Target, a UspA domain-containing protein from Actinomycetota: MSKHPKQRIAVGIDGSENSHAAVKWAIEHARQSDTVILVHVWHPYVYGTELATAFTIDDTAATELLEAEFVRFVPLAKEHEVMLKRDLIEGDARDTLNIPNIDMLVIGARGHSGIAGILLGSVADYVTRHATVPVVVIPPDNRVTTK

Starting binder, a nanobody (VHH): QVQLVESGGGLVQAGGSLRLSCAVSGRIPSNNDVGWFRQAPGKEREFVATIRWSDGRALYADSVKGRFTISRDTAKNMVFLQMNSLKIEDTALYYCAVIAYDDDDDDPTETYKVYWGQGTQVTVSS

In silico complex, binder last:
Amino acid sequence: MSKHPKQRIAVGIDGSENSHAAVKWAIEHARQSDTVILVHVWHPYVYGTELATAFTIDDTAATELLEAEFVRFVPLAKEHEVMLKRDLIEGDARDTLNIPNIDMLVIGARGHSGIAGILLGSVADYVTRHATVPVVVIPPDNRVTTK
Amino acid sequence: QVQLVESGGGLVQAGGSLRLSCAVSGRIPSNNDVGWFRQAPGKEREFVATIRWSDGRALYADSVKGRFTISRDTAKNMVFLQMNSLKIEDTALYYCAVIAYDDDDDDPTETYKVYWGQGTQVTVSS
């Protein structure tokens, strides 16, 4: 009988290299038979200079992003004997905190549009302040994260 | 048992093209993904491209988008990778793979299996 119960590790992803590093870290540090859950959060509407806010966007692009990230990491998860799962959540990026029954949350320090410098992204900043489980924040690879 | 045999690798100058082929033995269920991964010396195996067997929807790694095209021939049970505008950093051992998804919802611990070929070497020289 195992002394340690299986853990469920959630990883917030957005397709960036920083989120790829977060997924890799989670898989490599999970124990055999742990579950790593790739979580992508998406919105049904468009921001910025887009016309009319009445537009709705279905989940096609978000689903394709999540499927690509899943396929990308299937071989690594299999090599480490880790179960890889995926979850698409409609909402605010902070809703990565709302995943039930997780033991740990892993996120990148930044998303797609990180500005040169060392600023923590707003999602990572919020999550680390409000999480009720351990949070691992993976720094951008333009420093020492690639070793 | 699924068996995969790659071919088409070789030595090519930068800027050149190669076409990789993968022959898959046995039936490929429609919900499976088939594709290519590569491993350069000293590096971990990385995703290159996959194609969904049922509808031909392709996914590509960012590093190869616009240069590589994956395709399938369902009648011959074959998958191809057309590689154009090859770069020195494309040098790697290229593996064909089948990602076979489990349809049985009663066993949540077996969501997929991965079958690998033996690999075909692609070497890009300047």

Numbering is sequential along each chain, with no antibody scheme. The site centers on a helical stretch of the target from Glu64 to Lys78, with Lys24, Glu28 and the strand residues Met83 and Leu84 nearby. The binder's framework meets target Pro75 through Phe37 and Trp116, and target Val71 and Arg72 through Phe47, while binder Glu44 forms a salt bridge with target Lys24. CDR2 lies along target Glu64, Glu67 and Val71, and CDR3 reaches target Phe70, Val74, Lys78 and Met83.

All structures and binding outcomes here are computed predictions, not measurements. Each step modifies the template, meaning the best design so far, and is compared with it.

## Step 1: Y112I

For Y112I, the predicted effect on binding is neutral. In CDR3, Tyr112 rests against target Phe70, Val74 and Lys78. Isoleucine gives up that packing but keeps the backbone hydrogen bond to Lys78, and binder Phe37 gains contact with target Arg72. The aromatic ring thus seems dispensable here, but the template is unchanged.

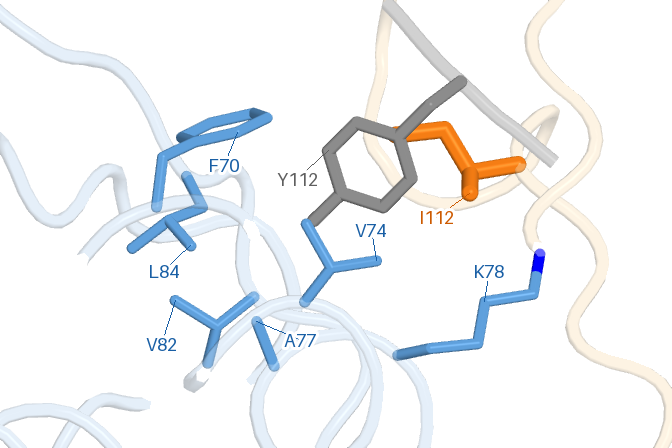
Y112I near target Phe70, Val74 and Lys78, with the old side chain gray, the new one orange and target residues blue. Here and below, any dashes link polar atoms that lie close in one sampled model; the text goes by what most predictions agree on, which may be fewer bonds.

## Step 2: L59D and I99E

Following L59D and I99E, the complex is predicted to be far less stable. Leu59 in CDR2 lies against target Glu67, and Ile99 in CDR3 against target Val74; the variant has no reliable pose. A carboxylate could be repelled by Glu67 or costly to bury against Val74, but the two effects cannot be separated. Neither substitution is kept.

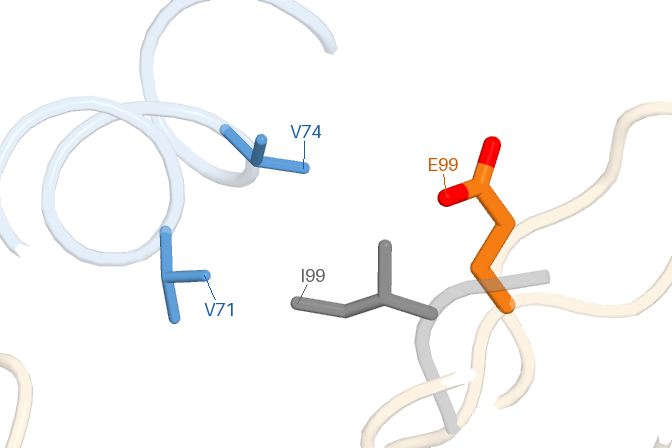
I99E laid onto the template's pose, with target Val71 and Val74.

## Step 3: D33N and T111N

With D33N and T111N, the binder is expected to bind much worse. Neither Asp33 in CDR1 nor Thr111 in CDR3 touches the target consistently, so contacts do not explain why the variant cannot be placed with confidence. Both substitutions are dropped.

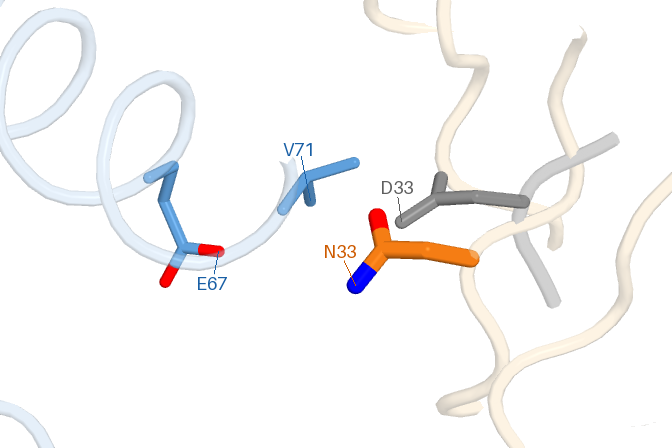
D33N with target Glu67 and Val71.

## Step 4: T109S and T111N

Carrying T109S and T111N, the modelled complex appears about as stable as the template's. Binder residue 109 trades contact with target Met83 for contact with target Lys85, and Asn111 makes no lasting contact. The tolerance of T111N here points to D33N as the likelier problem in step 3, though it is not tested alone. The template stands.

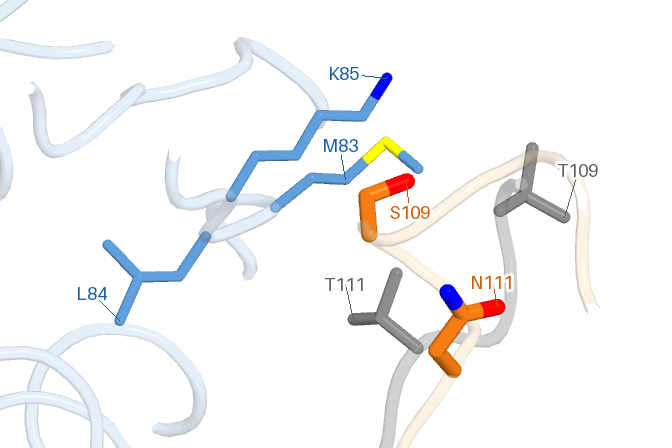
T109S and T111N near target Met83, Leu84 and Lys85, with the old binder laid onto the new pose.

## Step 5: V114A

After V114A, the binder is predicted to hold the target far more loosely. Val114 in CDR3 only grazes target Val74 and Lys78, yet the alanine variant has no dependable pose. Such light contact hardly accounts for the loss, so the branched side chain may also brace the loop. Valine is retained.

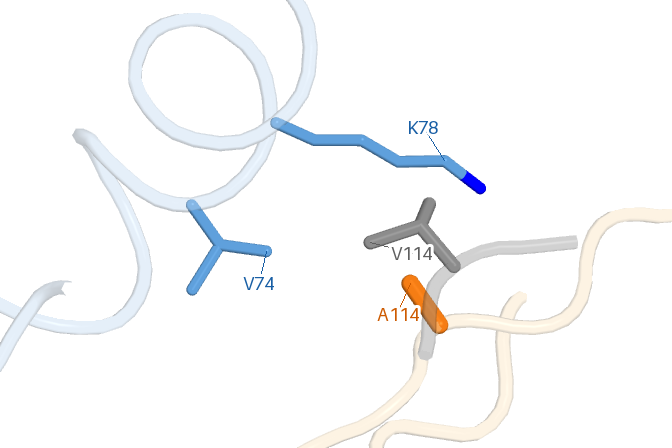
V114A with target Val74 and Lys78.

## Step 6: I99T

The computed verdict on I99T is strongly unfavorable. Ile99 covers target Val74, whereas threonine yields no convincing binding arrangement. Threonine is similarly branched but smaller and polar, suggesting that this patch needs a substantial nonpolar partner. That would also fit the result with glutamate in step 2. Isoleucine stays.

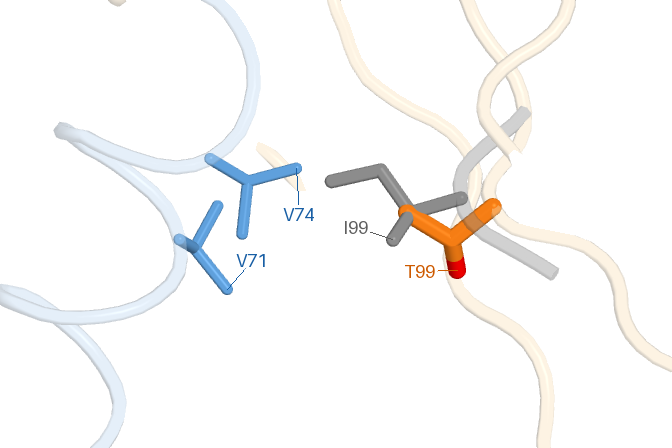
I99T laid onto the template's pose, with target Val71 and Val74.

## Step 7: K113N

Following K113N, the complex is predicted to be more stable. Lys113 in CDR3 only brushes target Lys78, while asparagine forms a hydrogen bond with it. The gain plausibly comes from replacing a like charge with a neutral amide that can accept a hydrogen bond. This variant becomes the template.

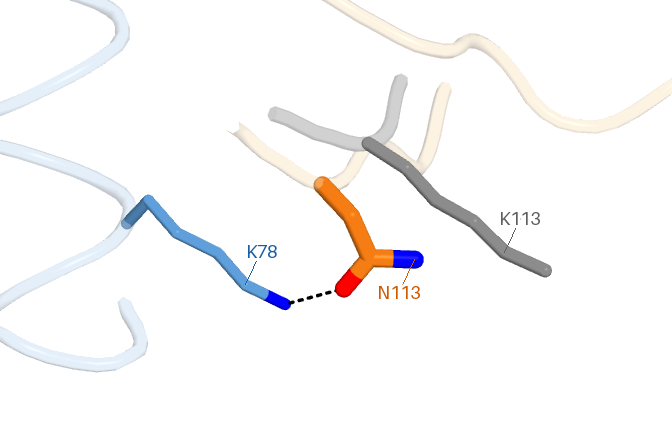
K113N with target Lys78.

## Step 8: L59F

If L59F is made, the binder is expected to bind about equally well. Leu59 contacts target Glu64 and Glu67, while phenylalanine sits against Glu67 and Ala68. Binder Glu110 also gains a salt bridge with target Lys85. This part of the helix apparently accommodates either hydrophobic side chain, and the template keeps leucine.

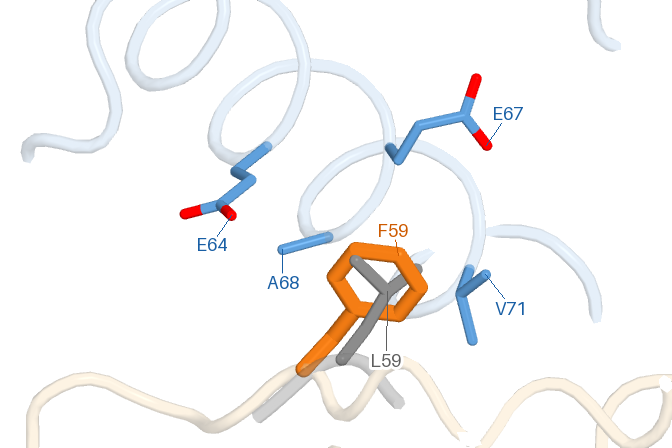
L59F with target Glu64, Glu67, Ala68 and Val71.

## Step 9: N32P

Carrying N32P, the complex appears as stable as the template's in the prediction. This CDR1 position has no persistent target contact with either residue, and the loop seems to tolerate proline's backbone constraint. The substitution is not adopted.

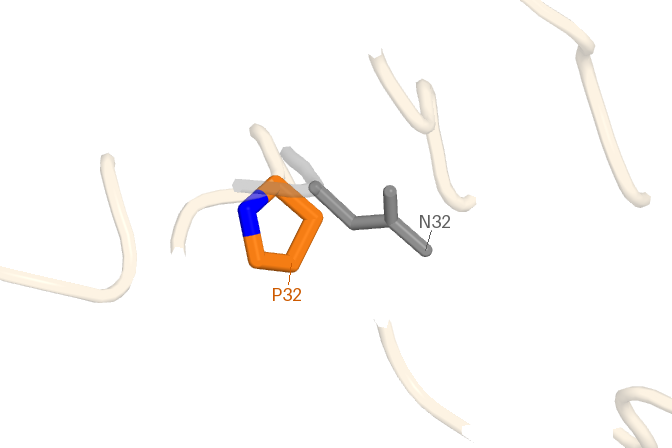
N32P, with no target residue close enough to draw.

## Step 10: T111K and Y112F

After T111K and Y112F, the binder is predicted to hold the target more tightly. Lys111 lightly touches target Met83, where threonine has no regular contact. Phe112 keeps tyrosine's packing against target Val74, Lys78 and Leu84 and adds Ala77, although the backbone hydrogen bond to Lys78 is lost. A ring without a hydroxyl may suit this largely nonpolar pocket, but neither substitution can be credited alone. Both enter the template.

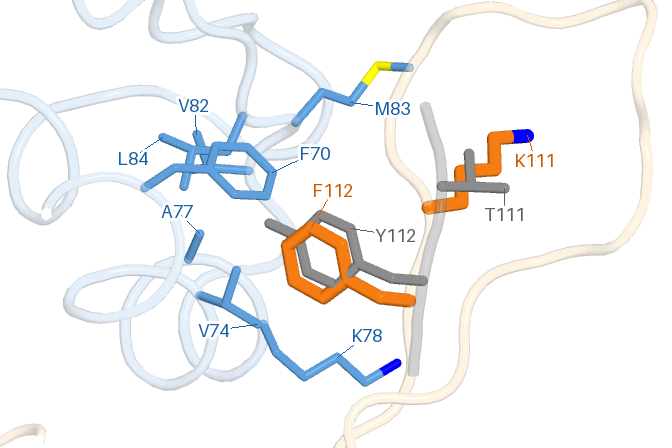
Y112F and T111K with target Val74, Ala77, Lys78, Met83 and Leu84.

## Step 11: I99L

For I99L, the predicted effect on binding is favorable. Isoleucine contacts target Val74, whereas leucine spans both Val71 and Val74. Binder Leu59 also reaches Val71, while binder Phe47 loses contact with target Ala68. Leucine preserves the nonpolar bulk that threonine lacks, and branching farther from the backbone probably fits the valine pair better. The substitution is carried forward.

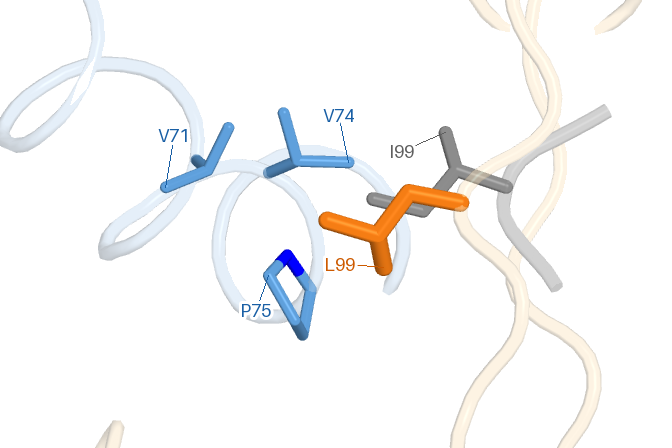
I99L with target Val71, Val74 and Pro75.

## Step 12: D105R

Following D105R, the modelled complex is about equally stable. Neither aspartate nor arginine at this CDR3 position engages the target steadily, which probably explains why reversing the charge matters so little. The template is unchanged.

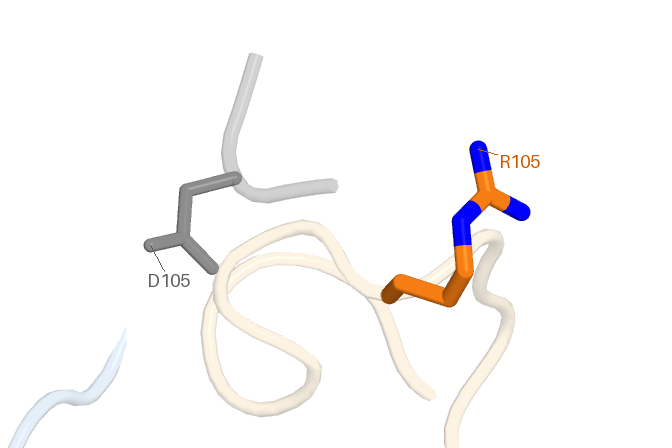
D105R, with the old binder laid onto the new pose and no target residue close enough to draw.

## Step 13: Y101H and D105N

With Y101H and D105N, the binder is expected to bind much worse. Tyr101 in CDR3 packs against target Phe70, but histidine merely skims target Arg86; residue 105 remains out of contact. The pose shifts, taking binder Thr50 and Leu59 off target Val71 and binder Val114 off target Lys78. Since position 105 tolerates arginine, the smaller, more polar ring at 101 is the likelier cause. Neither substitution is kept.

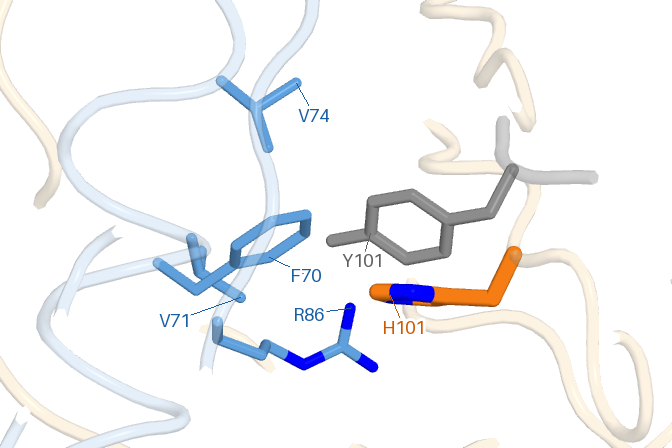
Y101H with target Phe70, Val71, Val74 and Arg86.

## Step 14: L59W and T109D

Carrying L59W and T109D, the complex is computed to be less stable than the template's. Tryptophan keeps leucine's contacts with target Glu67 and Ala68 but loses Val71. Thr109 has no steady contact in this template, whereas Asp109 forms a salt bridge with target Arg8 and a hydrogen bond with target Thr35, and joins binder Lys111 in packing against target Met83. These peripheral gains may fail to offset a poorer fit on the helix, though the substitutions are not separated. Both are dropped.

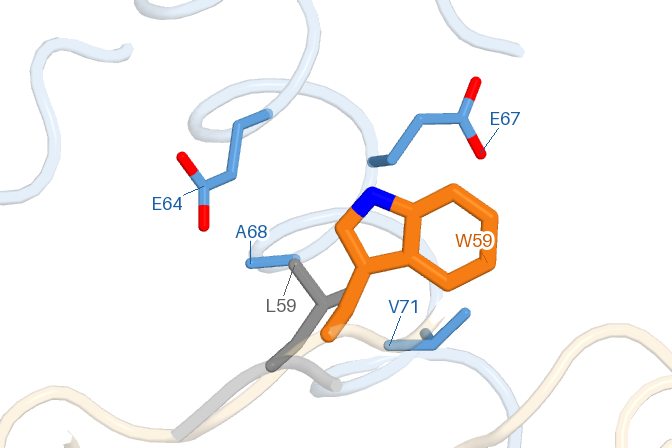
L59W with target Glu64, Glu67, Ala68 and Val71.

## Step 15: N32D

After N32D, the binder is predicted to hold the target about as tightly as the template does. Like asparagine and proline, aspartate at this position makes no sustained target contact, so its charge seems to matter little. The template keeps asparagine.

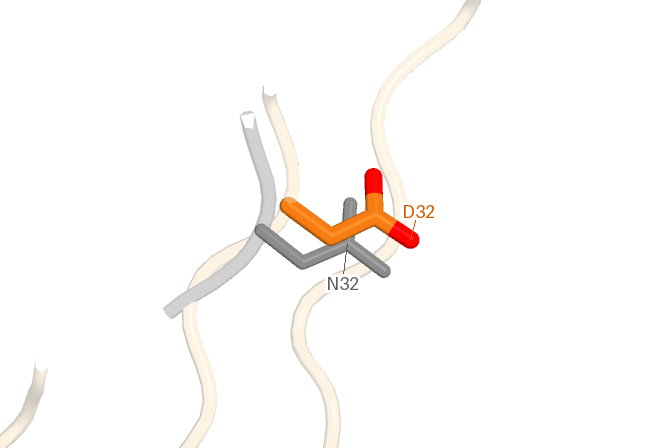
N32D, with no target residue close enough to draw.

## Step 16: D103E

The computed verdict on D103E is neutral. The substitution lengthens an acidic CDR3 side chain, but neither version finds a steady partner on the target. It is not carried forward.

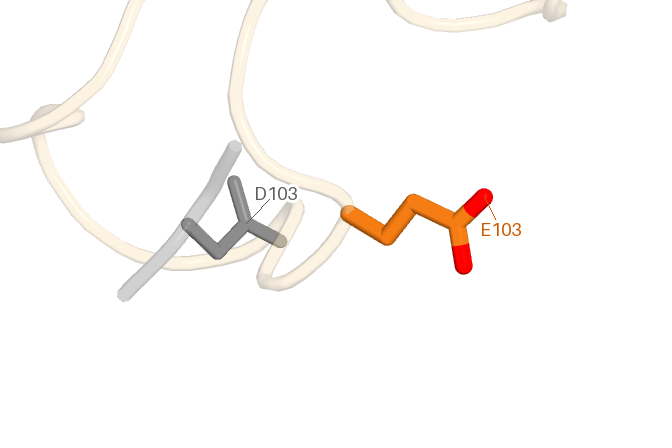
D103E, with the old binder laid onto the new pose and no target residue close enough to draw.

## Step 17: N113K

Following N113K, the complex is predicted to be far less stable. The substitution removes the asparagine that hydrogen-bonds to target Lys78, and no reliable pose remains. Restoring a positive charge beside Lys78 is a likely cause, in agreement with step 7. The starting design does dock with Lys113, so the penalty seems to depend on the intervening substitutions. Asparagine is retained.

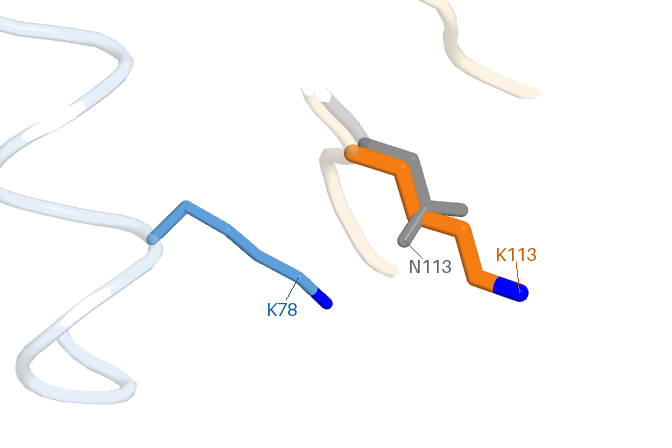
N113K laid onto the template's pose, with target Lys78.

## Step 18: L59R and Y101F

If L59R and Y101F are made, the binder is expected to bind much worse. In the template, Leu59 covers target Glu67, Ala68 and Val71, and Tyr101 meets target Phe70; the variant cannot be positioned confidently. Arginine may suit Ala68 and Val71 poorly despite the nearby glutamate, or the tyrosine hydroxyl may matter, and this step cannot distinguish the two. The template stands.

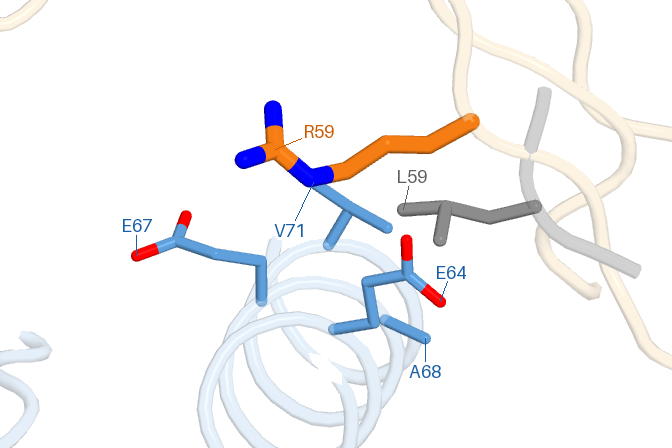
L59R with target Glu64, Glu67, Ala68 and Val71.

## Final design and interface requirements

The best design is the template from step 11, carrying I99L, T111K, Y112F and K113N. It has a confidently modelled interface and is predicted to bind far better than the starting nanobody.

Final sequence: QVQLVESGGGLVQAGGSLRLSCAVSGRIPSNNDVGWFRQAPGKEREFVATIRWSDGRALYADSVKGRFTISRDTAKNMVFLQMNSLKIEDTALYYCAVLAYDDDDDDPTEKFNVYWGQGTQVTVSS

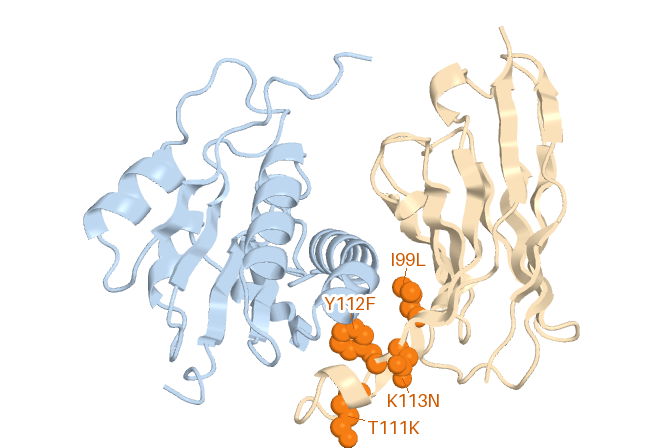
The final complex, with the target pale blue, the binder pale orange and side chains that differ from the start shown as orange spheres.

The predictions favor nonpolar coverage of the target helix around Phe70, Val71, Val74 and Pro75. On the binder, this means leucine at 99 across the two valines, tyrosine at 101 against Phe70, and leucine at 59, where phenylalanine is also tolerated. Binder Phe37, Phe47, Thr50 and Trp116 complete this surface, although none is varied. Around target Lys78, the favored binder residues are a neutral hydrogen-bonding asparagine at 113, valine at 114 and a hydrophobic side chain at 112, with phenylalanine there adopted alongside Lys111.

The clearest predicted liabilities in the binder are a small polar residue at 99, alanine at 114 and lysine at 113. Paired substitutions also caution, less conclusively, against charge or tryptophan at 59, glutamate at 99 and replacing Asp33 or Tyr101. Binder positions 32, 103 and 105 make no steady contact, and the single substitutions tried there bring no predicted benefit.